# Binder substitutions against 5-hydroxyisourate hydrolase

The target is 5-hydroxyisourate hydrolase.

Target sequence: MTDGFLTTHVLDTARGVPAAGMRVELFRLEGEGRTLVRSVQTNSDGRTDEPLVPKGELERGRYELLFSVGEYFGGSGTSDEPPFLDTVPIRFGISEPDSHYHVPLLASPYSYSTYRGS

Starting binder sequence: MRIYRYHVEAEVGGVRLDEPIEVARKIEHLDADDAFLYMIDYFRERGIGSEEVERHPARIRAEFVEEVEQ

Predicted structure:
């Protein structure tokens, strides 16, 4: 049994709150294509109710998280059309499937960043 | 439900943060995100933007405290 798992967390840095209700999609990248692994909305804490990939299921490979930031901030009253940030992809590799990978997003309407939180 | 405690220490723009916080979460892992969000909000309310906070190092210590009923 592998101990590794994948989690995310979205922080709304413009308002200093968790980004609740943001659509997040996880893809596995294979060659020039990608396969959807999981699609969720962030919960009230800006996290997901379950890990994006639970223990025992994590695999070595290349991945992309896609965050629908424009959809999220559009619901907060911005008038930009189209929004400056629409979707934000974060591509990363998993080389140790026994490790916890935490890939958060810090987002505002005009900037974003990430860090490895594990 | 798990209780996590963070001690957050940072100084940005002449404003200092050095305090503990506790949060209750259902997650089984330890991460620093709740502490980081607290930092962002703390400095924002004091006129310091998140981009500046993100560029400065912070010291965050984190621990699992206990599991409680939901």

All structures and binding effects are computed rather than measured, and may be mistaken.

## 1. Positions 29, 41 and 54

The binder changes H to F at position 29, D to A at 41 and E to F at 54. Originally, H29 rests against target F5, T7 and H100, D41 meets target G16, and E54 contacts target L106 and hydrogen-bonds to S113. In this mutant, the predicted interaction is weakened, so the starting design stays. No reliable binding geometry emerges to show which substitution is responsible.

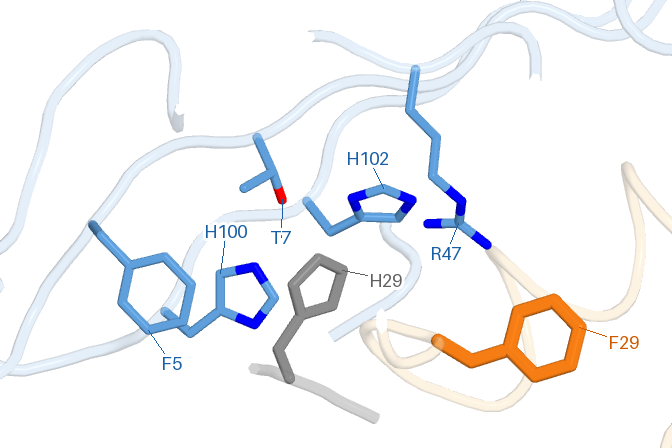
H to F at position 29, overlaid on the earlier pose near target F5, T7 and H100, with the old side chain gray, the new orange and target residues blue. The close-ups each come from a single predicted structure, whose polar contacts are dashed; the text counts only contacts that most of the models share.

## 2. Positions 25, 36 and 51

The substitutions are R to E at position 25, F to L at 36 and E to V at 51. R25 forms a salt bridge with target D45, F36 contacts target Y115, and E51 grazes target S111. Bearing these substitutions, the binder is predicted to bind less strongly. Its placement is uncertain, but repulsion between E25 and target D45 may contribute.

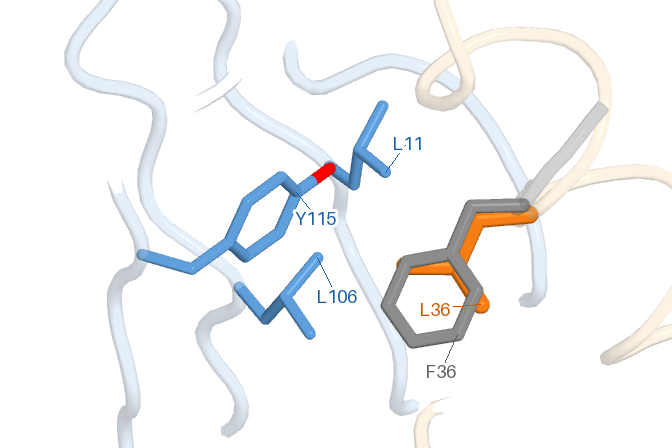
F to L at position 36, with target L11, L106 and Y115.

## 3. Position 44

R to L at position 44 replaces a first-helix arginine that lies against target R15 and hydrogen-bonds to its backbone. Predicted binding surpasses that of the starting design, and the substitution is kept. Leucine loses the hydrogen bond but preserves the packing, while binder S50 gains a hydrogen bond to the target T13 backbone. Removing a positive charge beside target R15 plausibly helps.

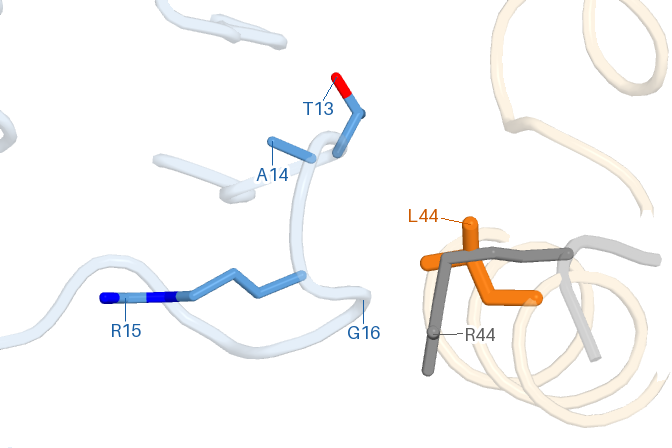
R to L at position 44, with target R15 and its neighbors.

## 4. Positions 25, 41 and 50

This mutant carries R to I at position 25, D to Q at 41 and S to Y at 50, whose old residues contact target D45, G16 and T13, respectively. The modelled interaction is weakened relative to the best design so far. Y50 reaches target T13 and L106 but loses the backbone hydrogen bond, I25 makes no lasting contact, and Q41 only brushes target G16. Losing that bond and the salt bridge to target D45 may outweigh the added packing.

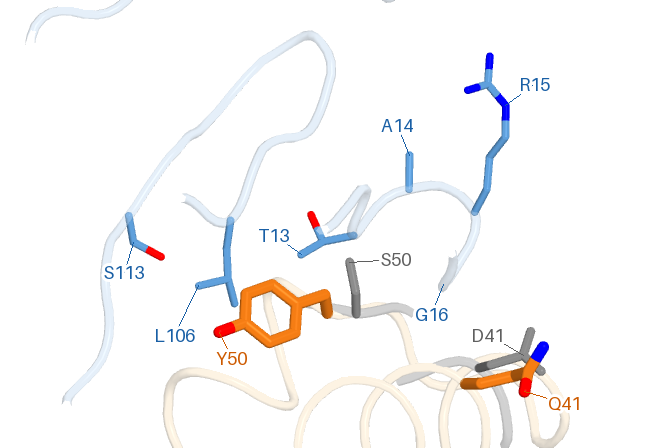
S to Y at position 50 and D to Q at 41, with target T13, G16 and L106.

## 5. Positions 29, 33 and 44

H to S at position 29 accompanies D to M at 33 and L to Y at 44. H29 covers target F5, T7 and H100, D33 hydrogen-bonds to target H9, H102 and Y115, and L44 contacts target R15. The binder is predicted to bind far less strongly and cannot be placed reliably. Methionine cannot reproduce the aspartate's hydrogen bonds, one likely cost.

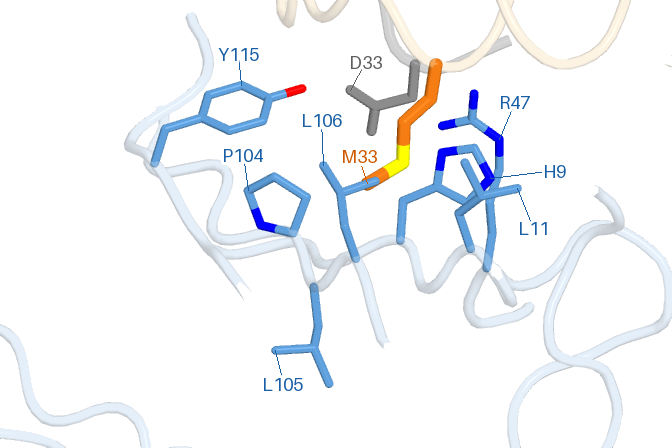
D to M at position 33, with target H9, L11 and Y115.

## 6. Position 50

S to Q at position 50 lengthens the second-helix side chain that hydrogen-bonds to the target T13 backbone. Computed binding trails far behind that of the best design so far. No dependable arrangement emerges, but this isolated substitution suggests that a small residue fits better here.

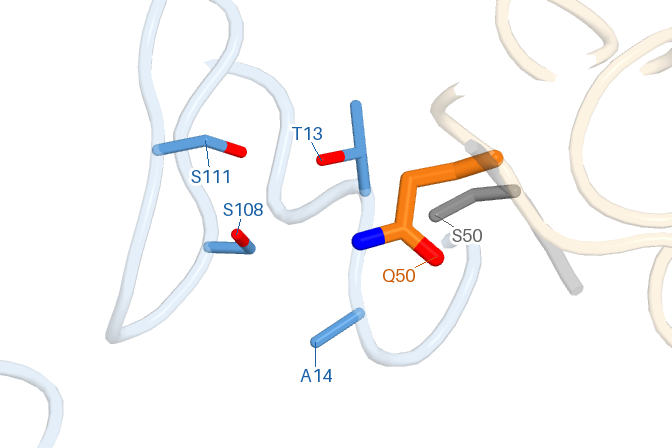
S to Q at position 50, with target T13, A14, S108 and S111.

## 7. Positions 33, 37 and 54

The substitutions are D to H at position 33, L to F at 37 and E to W at 54. D33 bonds to target H9, H102 and Y115, L37 nestles against target L11, G16, V17 and P18, and E54 now only skims target T13, L106 and S113. The predicted interaction is greatly weakened. The geometry is unresolved, though disrupted hydrogen bonds and crowding by the rings are both plausible causes.

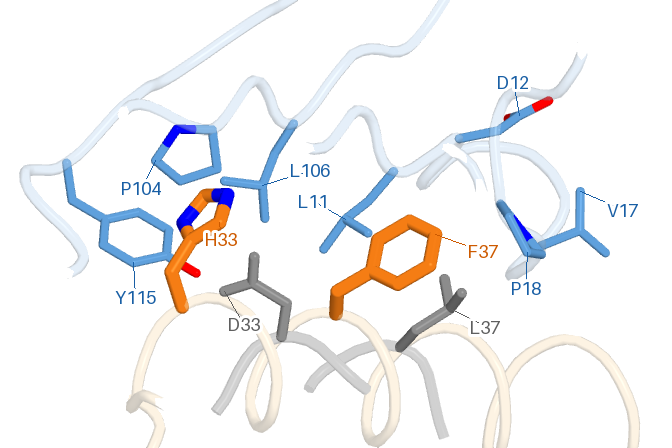
D to H at position 33 and L to F at 37, overlaid on the earlier pose near target L11, P18 and Y115.

## 8. Positions 27, 29 and 54

I to Q at position 27 and H to Y at 29 alter a binder loop, alongside E to L at 54. I27 contacts target R47, H29 meets target F5, T7 and H100, and E54 touches the target only lightly. With these substitutions, the binder is expected to bind more strongly, and all are carried forward. Q27 and Y29 preserve the old contacts, Y29 adds packing with target H102 and a hydrogen bond to R47, and L54 settles against target L106. Either the tyrosine or the nonpolar leucine pairing could explain the gain.

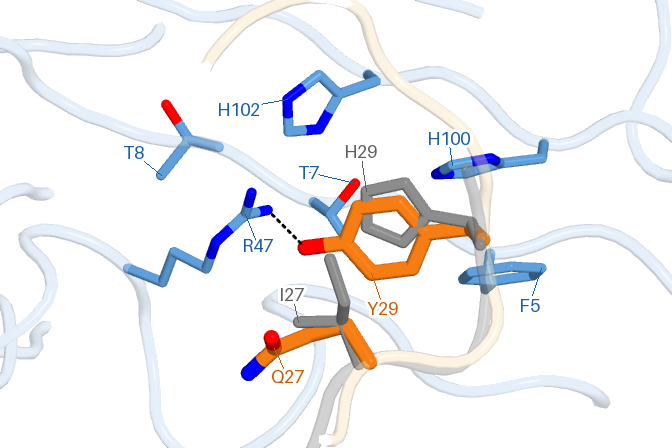
H to Y at position 29 and I to Q at 27, with target F5, R47, H100 and H102.

## 9. Positions 33, 34 and 40

The first helix takes D to L at position 33, D to Y at 34 and I to W at 40. D33 bonds to target H9, H102 and Y115, D34 forms a salt bridge with target R47, and I40 contacts target T13. Predicted binding falls far below that of the best design so far, with no convincing placement. Losing both carboxylates probably deprives this polar patch of its partners.

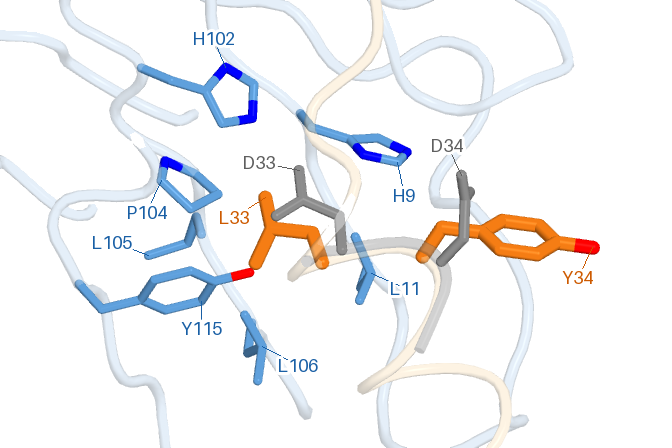
D to L at position 33 and D to Y at 34, overlaid on the earlier pose near target H9, H102 and Y115.

## 10. Positions 32, 36 and 50

This mutant combines A to N at position 32, F to I at 36 and S to A at 50. A32 grazes target Y115, F36 lies against it, and S50 hydrogen-bonds to target T13. The computed interaction is strengthened, and the substitutions are retained. I36 contacts target L11 as well as Y115, N32 has no persistent contact, and binder R25 regains its pairing with target D45. A50 still meets target T13, suggesting that small size matters more there than the hydrogen bond.

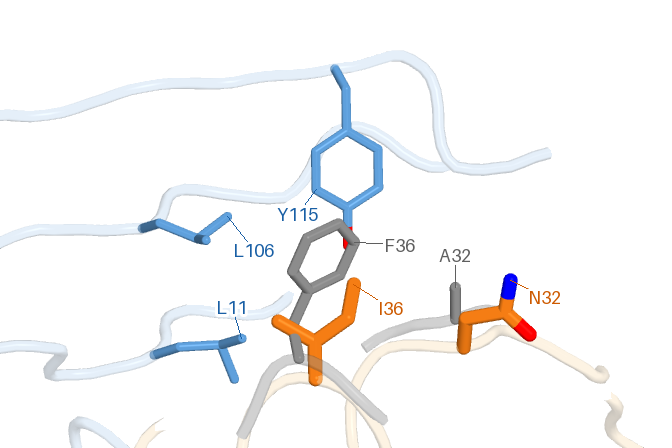
F to I at position 36 and A to N at 32, with target L11, L106 and Y115.

## 11. Positions 37, 51 and 54

The substitutions are L to V at position 37, E to R at 51 and L to F at 54. L37 spans target L11, G16, V17 and P18, E51 now hydrogen-bonds to target S111, and L54 meets target L106. Bearing these changes, the binder is predicted to bind much less strongly. F54 keeps its contact, but V37 reaches only target L11 and V17, R51 disengages, and binder D31 loses a hydrogen bond to target H102. Valine may be too short to cover its patch.

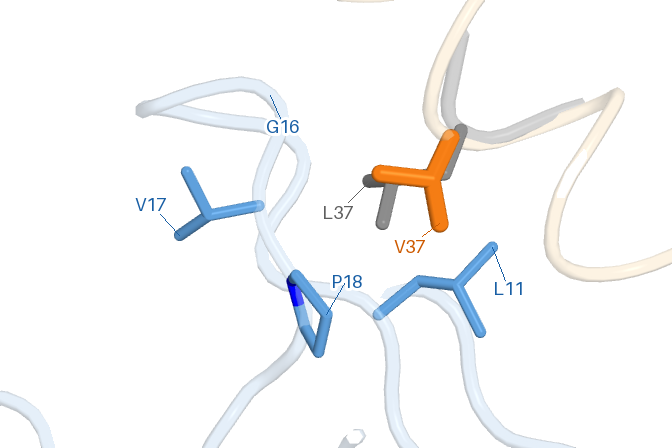
L to V at position 37, with target L11, G16, V17 and P18.

## 12. Positions 29, 50 and 51

Y to H at position 29 and A to S at 50 restore starting residues, alongside E to D at 51. Y29 covers target F5, T7, H100 and H102, A50 meets target T13, and E51 bonds to target S111. Modelled binding trails the best design so far by a wide margin. S50 stays in contact, but H29 disengages, D51 scarcely reaches target S111, and binder R25, Q27 and D41 lose packing. New hydrogen bonds between binder N32 and target S118 suggest a shifted binder and apparently do not compensate.

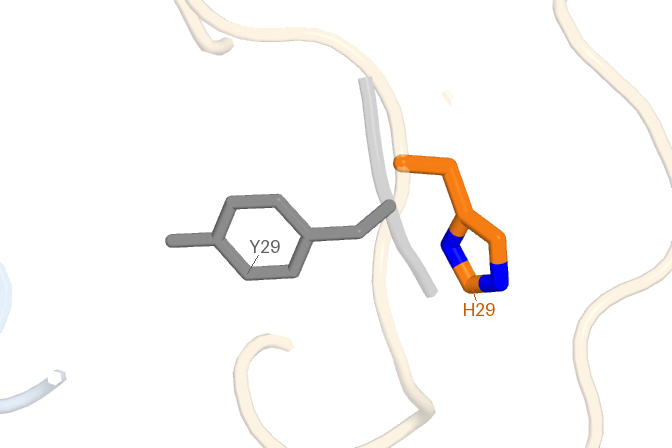
Y to H at position 29, with the old binder overlaid on the new pose.

## 13. Positions 33, 36 and 37

D to A at position 33 comes with I to R at 36 and L to I at 37. D33 bonds to target H9, H102 and Y115, while I36 and L37 share target L11. In this mutant, the predicted interaction is greatly weakened. No trustworthy geometry results, but lost hydrogen bonds and a charge beside a nonpolar surface are likely penalties.

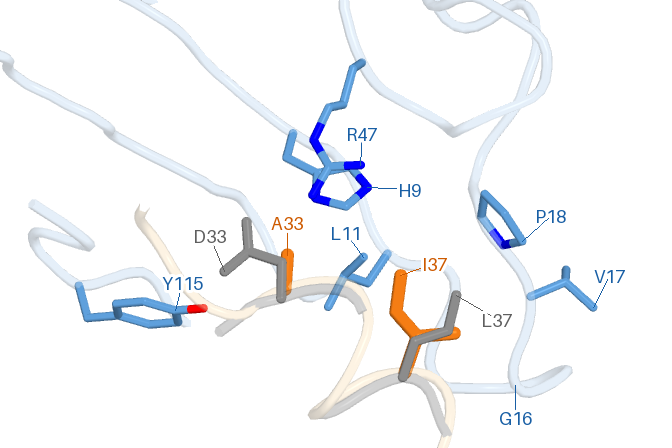
D to A at position 33 and L to I at 37, overlaid on the earlier pose near target H9, L11 and P18.

## 14. Positions 27, 29 and 34

The substitutions are Q to D at position 27, Y to H at 29 and D to W at 34. Q27 and D34 engage target R47, while Y29 covers target F5, T7, H100 and H102. The binder is expected to bind far less strongly. D27 forms a salt bridge with target R47, and W34 trades its own for packing against target H9, P18 and D45. H29 retains only target F5 and H100, and binder D31 loses its bond to target H102. The new contacts seem unable to offset these losses.

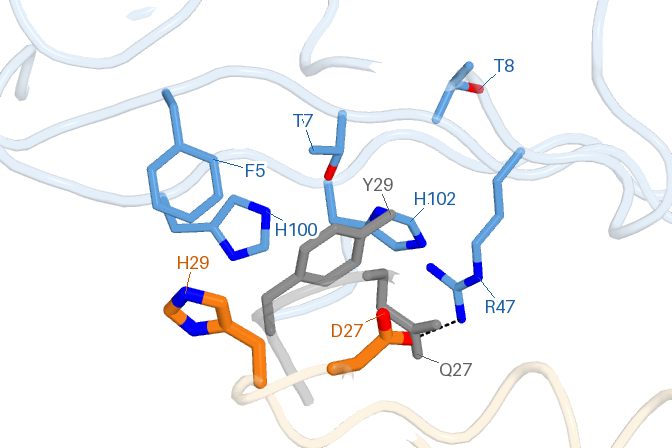
Y to H at position 29 and Q to D at 27, with target F5, R47 and H100.

## 15. Positions 25, 27 and 34

This mutant carries R to H at position 25, Q to S at 27 and D to E at 34. R25 pairs with target D45, and Q27 and D34 with target R47. Predicted binding lags far behind the best design so far, and the orientation is uncertain. Glutamate preserves the charge, so its extra length or the other substitutions may be responsible.

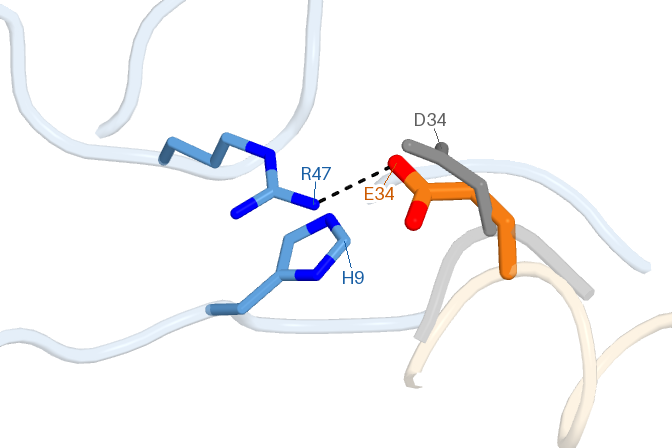
D to E at position 34, with target H9 and R47.

## 16. Positions 24, 41 and 42

The substitutions are A to K at position 24, D to R at 41 and Y to F at 42. Only D41 has a steady contact, with target G16. The predicted interaction is strengthened, and the substitutions are kept. R41 preserves that contact, K24 and F42 make none consistently, and binder Y29 recovers its hydrogen bond to target R47. Contacts at the substituted positions do not explain the gain.

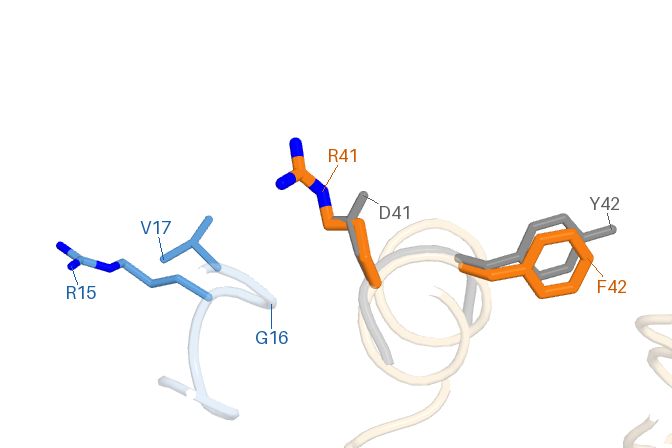
D to R at position 41 and Y to F at 42, with target R15, G16 and V17.

## What the predictions favor

Mutant 16 is the best overall, with predicted binding far above the start and a confidently modelled interface.

Final binder sequence: MRIYRYHVEAEVGGVRLDEPIEVKRKQEYLDNDDAILYMIRFFLERGIGAEEVLRHPARIRAEFVEEVEQ

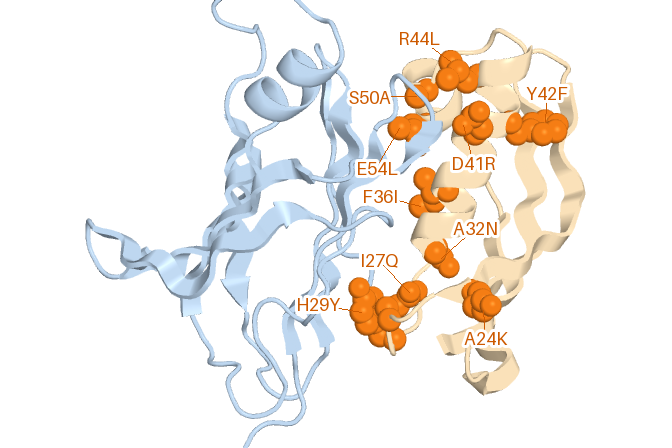
The final complex, with the target pale blue, the binder pale orange and side chains that differ from the start as orange spheres.

The predictions favor an acidic center on the binder: D33 bonds to target H9, H102 and Y115, while D31 and D34 pair with target R47. Nearby, they favor arginine at 25 for target D45, glutamine at 27 for target R47, and tyrosine at 29 across target F5, T7, H100 and H102.

Along the helices, they favor aliphatic side chains: I36 and L37 around target L11, I40 at target T13, L44 at target R15 and L54 at target L106. Position 50 suits a small residue, and glutamate at 51 reaches target S111.

The predictions argue against replacing binder D33, D34 or L37, returning to histidine at 29, placing a large residue at 50, or putting an aromatic ring at 54. Only positions 44 and 50 are tested alone, so the other preferences are inferred from contacts and combined substitutions.